# Tuning an antibody Fv against a bacterial DUF2007 protein

The starting design is an antibody Fv whose VH and VL loops rest on a mostly helical patch of its target, a bacterial DUF2007 domain-containing protein. Every structure and binding effect described here is inferred by computation, and none has been measured.

Target sequence: MKELFRSNDPVRMSAATSLLEAEGIVTFQMDQHMSVLEGSIGVLPARLMVADRDEFAARAILRDTGLDD

Starting design: VH: QVQLQQSGPELVKPGASVKMSCKASGYTFEYYAMGWVKQRTGQGLEWIGEIETQSGRTYYNEKFKDKATLTADKSSNTAYMQLSSLTSEDSAVYFCARLDISRGRPLDYWGQGTTVTVSS VL: DIELTQSPASLSASVGETVTITCRASGNINNRLAWYQQKQGKSPQLLVYKASNLKDGVPSRFSGSGSGTQYSLKINSLQPEDFGSYYCQHGKLYSPITFGGGTKLEIK

Here is the predicted structure of the unmutated complex.
Amino acid sequence: MKELFRSNDPVRMSAATSLLEAEGIVTFQMDQHMSVLEGSIGVLPARLMVADRDEFAARAILRDTGLDD
Amino acid sequence: QVQLQQSGPELVKPGASVKMSCKASGYTFEYYAMGWVKQRTGQGLEWIGEIETQSGRTYYNEKFKDKATLTADKSSNTAYMQLSSLTSEDSAVYFCARLDISRGRPLDYWGQGTTVTVSS
Amino acid sequence: DIELTQSPASLSASVGETVTITCRASGNINNRLAWYQQKQGKSPQLLVYKASNLKDGVPSRFSGSGSGTQYSLKINSLQPEDFGSYYCQHGKLYSPITFGGGTKLEIK
């Protein structure tokens, strides 16, 4: 598994996931956790993950659309 | 000003090997795969395979997996193809071409071709 | 593996005519279809990617269309510099790239 990026922006996460899956790349989001013990609205950033074989293609697609930060 | 500059023509004997180069400039080499295409005189285009230049991972057309070996050197922005156990069937022009995975895997820029002639 | 069936194999047309070349894929390629022009003795040049997008610098008389397994390249108002060979190519992820058999376009 390879991490493409981390974000707590749900719009970016959804856009990237939709784009990659439209190209036939399966994605995984990991570490989606709300820290209620910290008493804040902040969340730990989720990691957008792909299989090792998909990393090259996924990064290329995200760069082309500007979602790779 | 993307450019792919291929090595010069090769005249070789049957049974030998040849290694050709494809030097890239004008873009970030590791962002694109490099593809290789064979064309015999008067014939169509035949896919050999590709290399992900960042990882070195290769994908071959099954027909060529025992014939061609693809490598890449990120420090020199150069992709290589070695052809082994040459026969007259290997006489052809060989192109390298940049593969743009983000846009449906077209070959958007091509080298000028390397002519290989296998003679007895 | 995806096989591409390109037709016609050869085509003769006059300057100013409109011609259409077709490419059929043996399976769905998700619009990952490219078209190339190759003039005799030269490297192929990309015309169209993702079925319908013209590469920068390609004249607007060229157009690509299609979806699923059926694709076409259309050349409006044929010019003398358009003669040569044309190839389709699929780019389906995790499938070996293949080319169509080619169409030789001869200008009268």
């Amino acid at each position: 598994m390879k991490e493409l990026f981390r974000s707590n922006d749900p719009v970016r996460m959804s856009a990237a996931t939709s784009l990659l899956e439209a190209e036939g790349i399966v994605t995984f989001q990991m570490d989606q956790h709300m820290s209620v013990l910290e008493g804040s609205i902040g969340v730990l950033p989720a990691r957008l993950m792909v299989a090792d074989r998909d990393e090259f293609a996924a990064r290329a697609i995200l760069r082309d659309t500007g979602l790779d930060d | 000003q993307v450019q792919l500059q291929q090595s010069g023509p090769e005249l070789v004997k049957p049974g030998a090997s040849v290694k050709m180069s494809c030097k890239a400039s004008g873009y970030t080499f590791e962002y694109y795969a490099m593809g290789w295409v064979k064309q015999r005189t008067g014939q169509g285009l035949e896919w050999i395979g590709e290399i992900e230049t960042q990882s070195g991972r290769t994908y071959y057309n099954e027909k060529f997996k025992d014939k061609a070996t693809l490598t890449a050197d990120k420090s020199s922005n150069t992709a290589y193809m070695q052809l082994s156990s040459l026969t007259s069937e290997d006489s052809a022009v060989y192109f390298c071409a940049r593969l743009d995975i983000s846009r449906g895997r077209p070959l958007d820029y091509w080298g000028q071709g390397t002519t290989v002639t296998v003679s007895s | 593996d995806i096989e591409l069936t390109q037709s016609p194999a050869s085509l003769s047309a006059s300057v100013g005519e409109t011609v259409t070349i077709t490419c059929r894929a043996s399976g769905n390629i998700n619009n990952r279809l490219a078209w190339y022009q190759q003039k005799q003795g030269k490297s192929p040049q990309l015309l169209v990617y993702k079925a319908s997008n013209l590469k920068d610098g390609v004249p607007s008389r060229f157009s690509g269309s299609g979806s699923g397994t059926q694709y076409s390249l259309k050349i409006n108002s044929l010019q003398p510099e358009d003669f040569g060979s044309y190839y389709c190519q699929h780019g389906k992820l995790y499938s070996p790239i293949t080319f169509g058999g080619g169409t030789k376009l001869e200008i009268k």

Numbering runs sequentially along each chain, and binder residues carry a VH or VL label.

VH E52, Q54 and I101 gather around target F56, with VH I101 also reaching target A57. VH Y31 lies against target R63, VH S102 meets target A60 and D64, and VH R103 forms a salt bridge to that aspartate. VL R32 and K50 pair with target E23, while VL N30 hydrogen-bonds to the backbone of target A22. VL L93 covers target I25, and VL Y94 leans on target R53 and hydrogen-bonds to target D54.

## VH Q54→W

What does a tryptophan do in CDR-H2?

Prediction: VH Q54→W is expected to be a much weaker binder than the starting design. The glutamine rests against target F56, whereas the variant cannot be placed reliably on the target. Aromatic rings often pair well, but this one may be too bulky for the space.

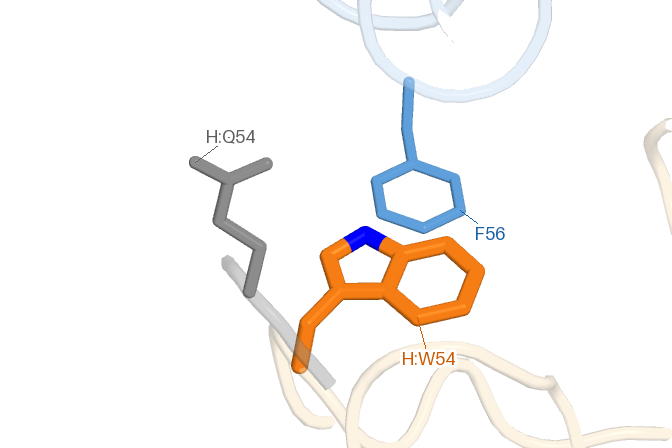
VH Q54→W beside target F56, with the old side chain gray, the new one orange and the target blue. Dashes in these pictures mark polar contacts in a single prediction; the discussion ignores those that don't recur across predictions.

## VH E52→Q

Does the charge on this glutamate matter?

Prediction: VH E52→Q brings a predicted loss. The glutamate lies against target F56, and with glutamine no dependable binding arrangement emerges. The two side chains are almost the same size, which points to charge or hydrogen bonding as the cause.

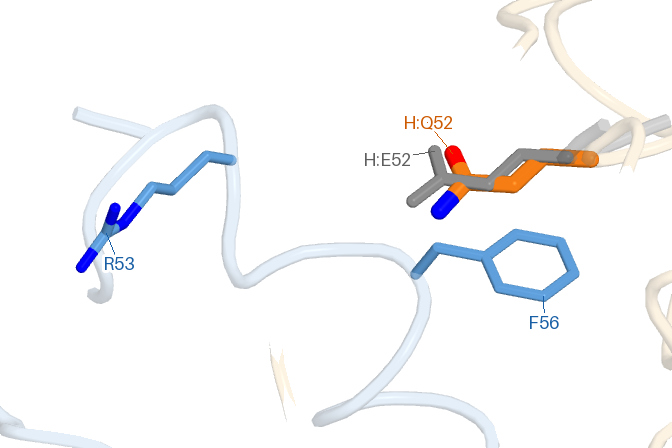
VH E52→Q with target R53 and F56.

## VL S95→E

How does an added acid fare in CDR-L3?

Prediction: VL S95→E is expected to be a stronger binder, and it becomes the running best. Neither side chain holds a lasting contact with the target. Elsewhere, VL L93 picks up target A57, while VH S102 leaves target A60 and VL R32 loses its hydrogen bond to the backbone of target E23. These shifts do not clearly explain the gain.

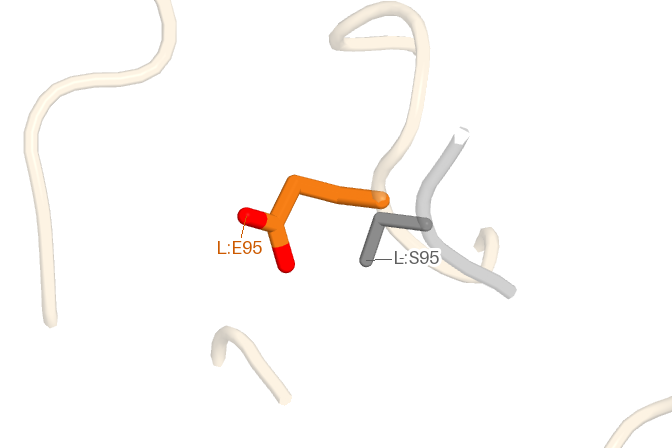
VL S95→E, with no target residue near enough to show.

## VH Y31→D / VH Y59→W / VL Y94→W

What happens when three tyrosines are replaced together?

Prediction: The result for VH Y31→D / VH Y59→W / VL Y94→W is a predicted loss. VH D31 stays against target R63 and adds a salt bridge and a backbone hydrogen bond. VL W94 keeps the hydrogen bond to target D54 and presses on target R53 and D54, while VH W59 gives up a faint touch on target R53.

The contact shifts that came with VL S95→E also reverse. The new polar contacts may not repay the cost of shedding water, but no single substitution can be blamed.

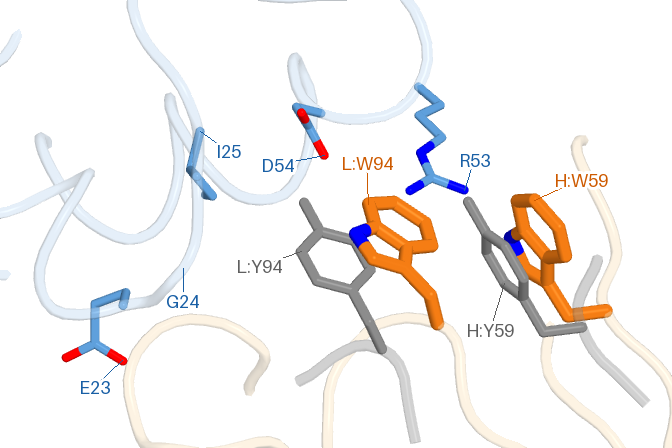
VL Y94→W and VH Y59→W with target E23, G24, I25, R53 and D54.

## VH Y32→K

What does a positive charge do in CDR-H1?

Prediction: VH Y32→K leaves expected binding about the same, and it is not kept. The tyrosine grazes target F56, whereas the lysine forms a salt bridge to target D64 as VH R103 loses its own. VH S102 gains a hydrogen bond to target D64 and VH I101 reaches target I61, but VH D100 now sits near the like charge of target D64. The changes plausibly cancel.

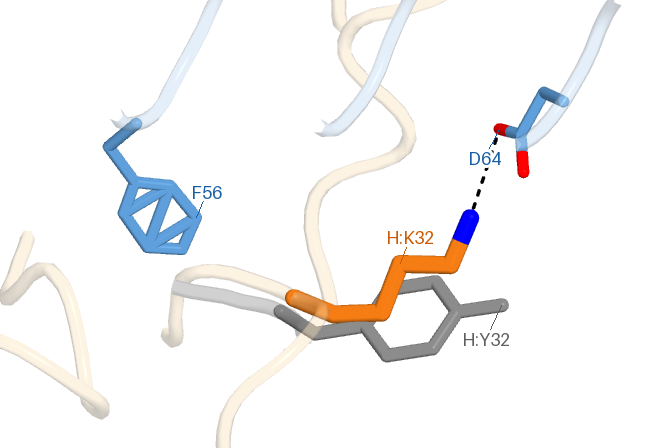
VH Y32→K with target F56 and D64.

## VH Y31→F / VH E52→Q / VH R57→S

What follows from removing a hydroxyl and two charges?

Prediction: VH Y31→F / VH E52→Q / VH R57→S gives a large predicted loss. In the running best, VH Y31 meets target R63, VH E52 meets target F56, and VH R57 skims target D52 and R53. The variant yields no trustworthy complex to compare. VH E52→Q is a likely contributor, given its result alone.

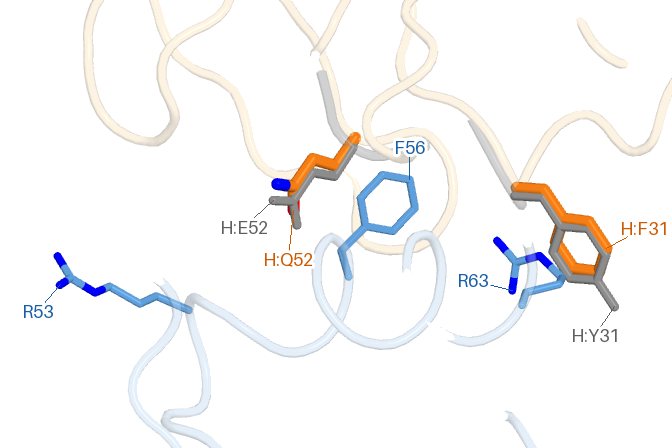
VH Y31→F and VH E52→Q with target R53, F56 and R63.

## VH A33→V

How does a slightly larger hydrophobic residue fit here?

Prediction: With VH A33→V, the Fv is expected to be a weaker binder. Alanine only brushes target F56, while valine sits firmly against it and VH I101 gains target I61. Closer contact does not help here, perhaps because the branched side chain strains the packing around the ring.

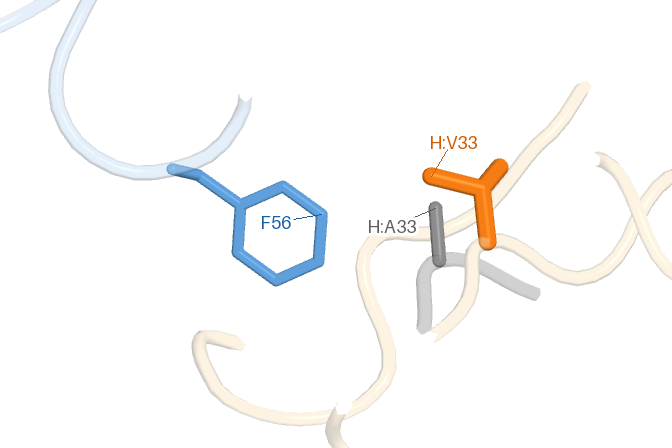
VH A33→V beside target F56.

## VH Y31→F / VL N31→K / VL L93→V

What comes of trimming two side chains and adding a lysine?

Prediction: A large predicted loss follows VH Y31→F / VL N31→K / VL L93→V. VH F31 still lies against target R63, and VL position 31 has no stable contact either way. VL V93 loses the leucine's hold on target I25 and A57 and merely grazes target E23. That lost hydrophobic packing is a plausible cause, even though VH S102 gains target A60 and VL Y94 settles against target D54.

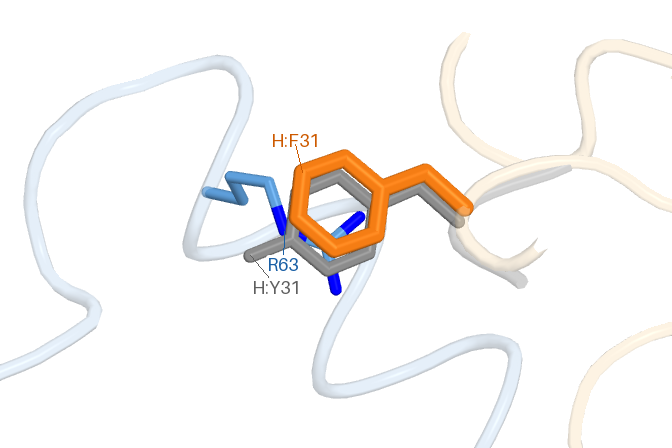
VH Y31→F beside target R63.

## VL R32→G

How much does this arginine contribute?

Prediction: VL R32→G makes little difference to predicted binding, so the running best keeps arginine. Glycine removes the salt bridge to target E23, while VH R57 comes to rest on target R53. That contact may compensate, or the bridge may be worth little to begin with.

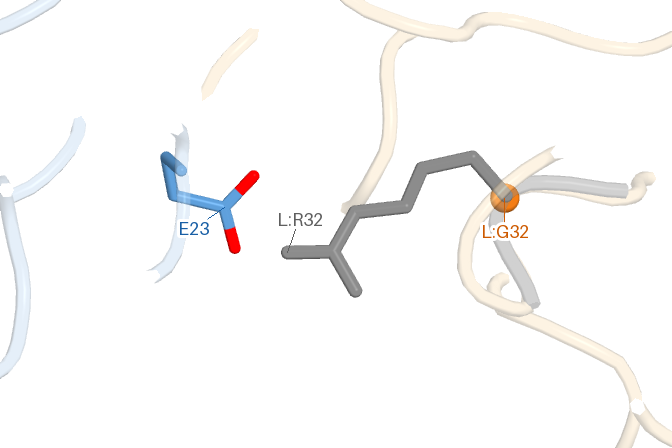
VL R32→G beside target E23.

## VH A33→S / VL N31→K / VL K92→T

Do positions with little direct contact matter?

Prediction: VH A33→S / VL N31→K / VL K92→T is expected to be a weaker binder. VH S33 brushes target F56 as alanine does, and neither VL position engages the target consistently before or after. VH S102 gains a hydrogen bond to target D64, so the contacts leave the loss unexplained.

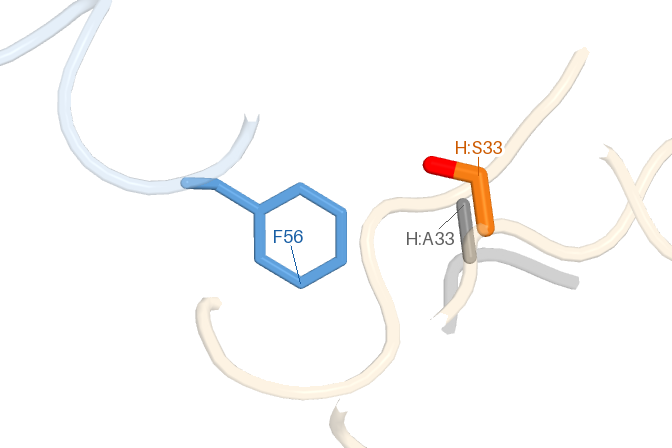
VH A33→S beside target F56.

## VH E52→Q, with VL E95 in place

How does this substitution behave in the current running best?

Prediction: This time VH E52→Q produces a large predicted loss. Glutamine lies against target F56 just as glutamate does. VL L93 loses target A57, while VH S102 regains target A60 and VL R32 regains the backbone of target E23. Since contact with the ring survives, the negative charge probably matters, possibly through attraction to nearby target R53.

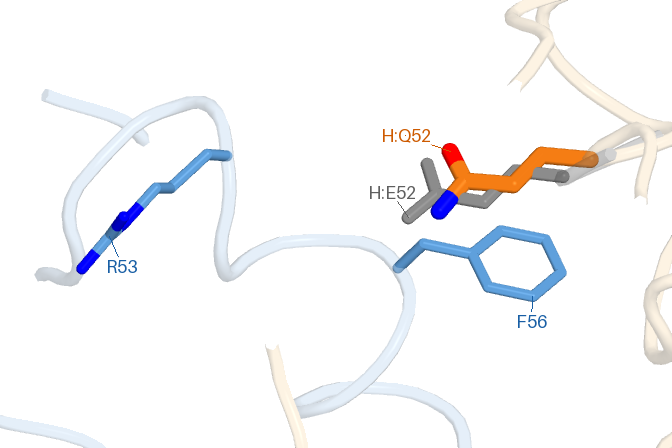
VH E52→Q alongside target R53 and F56.

## VH Q54→E / VH S102→A / VL N30→D

What do two more acids and an alanine do?

Prediction: VH Q54→E / VH S102→A / VL N30→D delivers a predicted gain, and all three substitutions are carried forward. VH E54 keeps the contact with target F56, and VH A102 keeps the one with target D64. VL position 30 has no persistent contact just before or after the change. The added acids may suit the target's arginines at longer range, but the contributions cannot be separated.

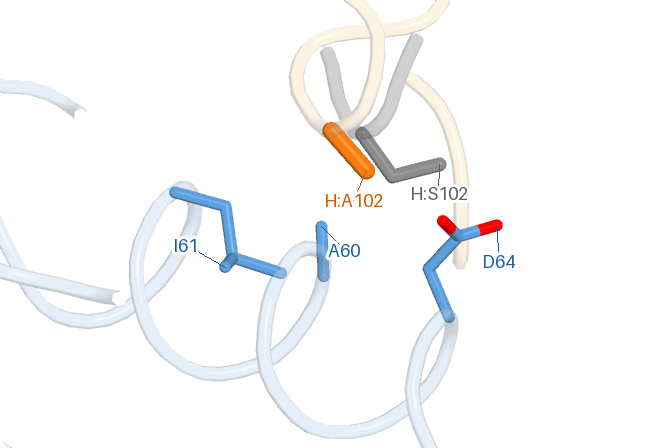
VH S102→A with target A60, I61 and D64.

## VH Y31→H / VH R103→N / VL L93→D

How does the interface respond to changes in three contacting loops?

Prediction: VH Y31→H / VH R103→N / VL L93→D amounts to a predicted loss. VH H31 stays against target R63, but VH N103 reduces the salt bridge with target D64 to a glancing touch. VL D93 leaves target I25 and skims target E23 and G24, while VL R32 regains its bond to the backbone of target E23. An acid seems ill suited beside an isoleucine and a glutamate, though the lost bridge could also contribute.

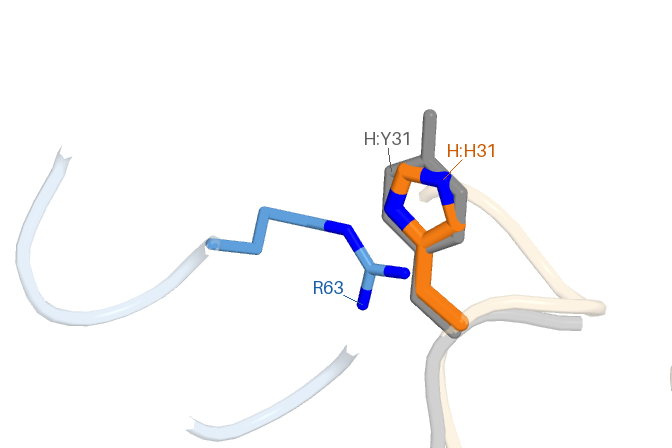
VH Y31→H beside target R63.

## VH Y59→D / VH A102→K / VL L93→H

What happens with a lysine in CDR-H3 and two other polar replacements?

Prediction: VH Y59→D / VH A102→K / VL L93→H is expected to be a far weaker binder. Where alanine simply rests on target D64, VH K102 reaches target I61 and takes over the salt bridge from VH R103. VH D59 drops a light contact with target R53, and VL H93 remains on target I25. Histidine may be a poorer partner there than leucine, but the contacts do not explain so large a loss.

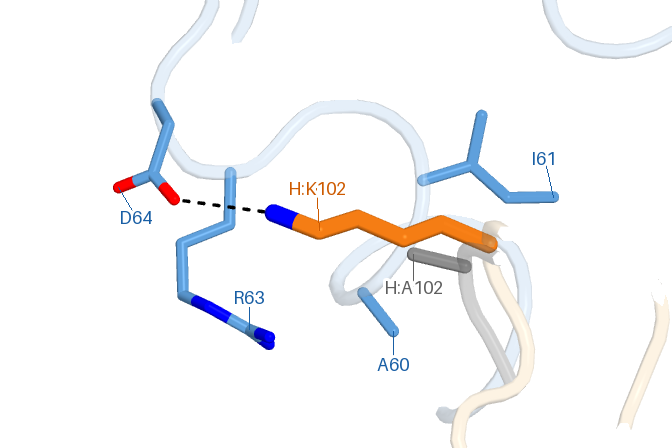
VH A102→K with target A60, I61, R63 and D64.

## VL P96→T

What is the effect of replacing the proline in CDR-L3?

Prediction: VL P96→T earns a predicted gain and joins the running best. Neither residue touches the target consistently, so the contacts offer no explanation. Proline restricts the backbone, and threonine may let the loop carrying VL L93 and Y94 settle more comfortably.

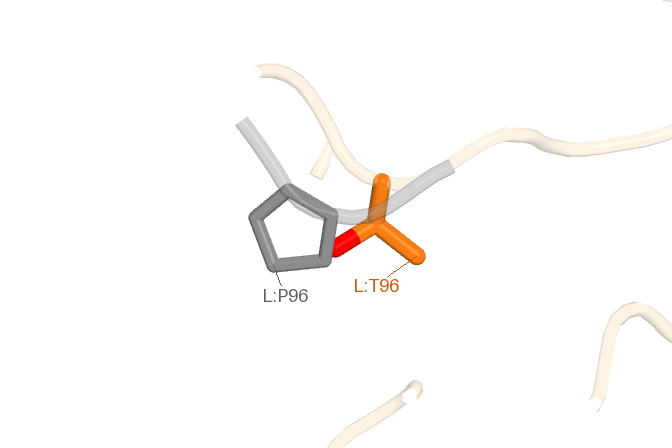
VL P96→T, with no target residue close enough to appear.

## VH E54→Q / VL E95→S / VL T96→P

What if three positions return to their starting residues?

Prediction: VH E54→Q / VL E95→S / VL T96→P is expected to be a weaker binder. VH position 54 stays on target F56, and both VL positions still lack lasting contacts. VH A102 gains target A60 as VL L93 loses target A57, consistent with an indirect effect on how CDR-L3 sits.

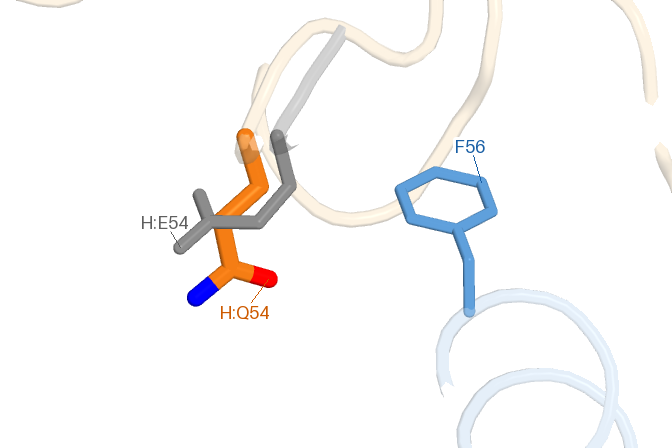
VH E54→Q beside target F56.

## VH S55→N / VH G104→T / VL K55→F

What do substitutions outside the established contacts achieve?

Prediction: VH S55→N / VH G104→T / VL K55→F brings a predicted gain and becomes the running best. None of the old residues holds a contact. Now VH N55 brushes target F56 and VH T104 grazes target E23, while VL F55 stays unengaged.

Meanwhile, VH I101 reaches target I61, and VL R32 and Y94 hydrogen-bond to the backbones of target A22 and R53, respectively. Together, the substitutions may seat the existing contact residues more snugly.

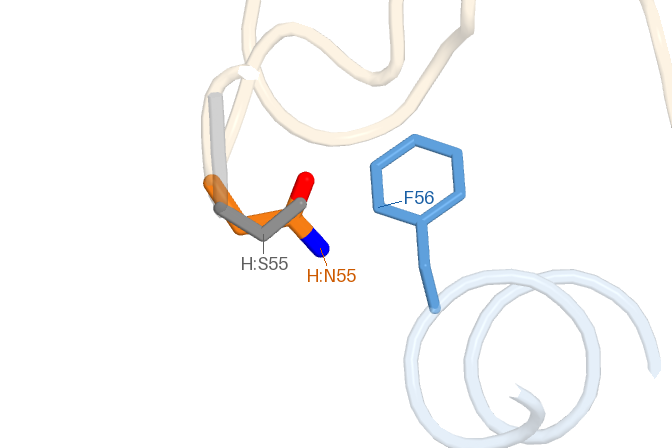
VH S55→N beside target F56.

## The final design

The overall best design carries VH Q54→E / S55→N / S102→A / G104→T and VL N30→D / K55→F / S95→E / P96→T. It is expected to be a much stronger binder than the starting design.

Final sequence: VH: QVQLQQSGPELVKPGASVKMSCKASGYTFEYYAMGWVKQRTGQGLEWIGEIETENGRTYYNEKFKDKATLTADKSSNTAYMQLSSLTSEDSAVYFCARLDIARTRPLDYWGQGTTVTVSS VL: DIELTQSPASLSASVGETVTITCRASGNIDNRLAWYQQKQGKSPQLLVYKASNLFDGVPSRFSGSGSGTQYSLKINSLQPEDFGSYYCQHGKLYETITFGGGTKLEIK

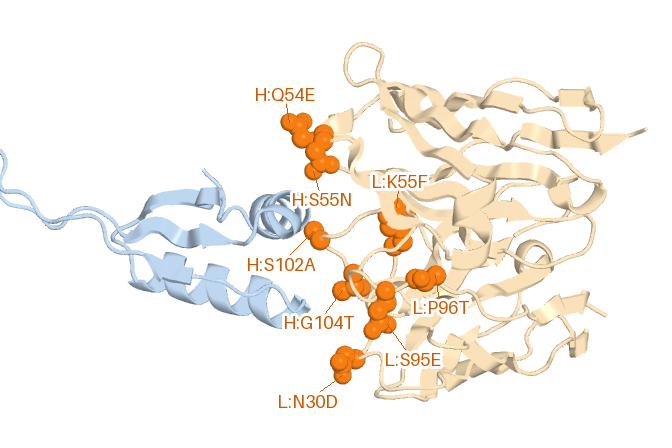
The final complex, with the target pale blue, the binder pale orange and side chains that differ from the start as orange spheres.

## What this target wants from a binder

The predictions favor a close fit around target F56, with glutamate at VH 52, glutamate or glutamine at VH 54, a small alanine at VH 33, and hydrophobic VH I101 extending to target A57 and I61. They also favor leucine at VL 93 over target I25 and A57, although its replacements only appear alongside other substitutions.

Around that core, the favored design keeps VH Y31 on target R63, VL Y94 on target R53 and D54, and small VH A102 beside the salt bridge from VH R103 to target D64. The bridge from VL R32 to target E23 appears dispensable, whereas VL E95 and T96 improve predicted binding without steady contact.

The predictions argue against neutralizing VH E52, adding bulk at VH 33 or 54, and probably making VL 93 shorter or more polar. Extra lysines near target D64 only replace an existing salt bridge, with no predicted gain.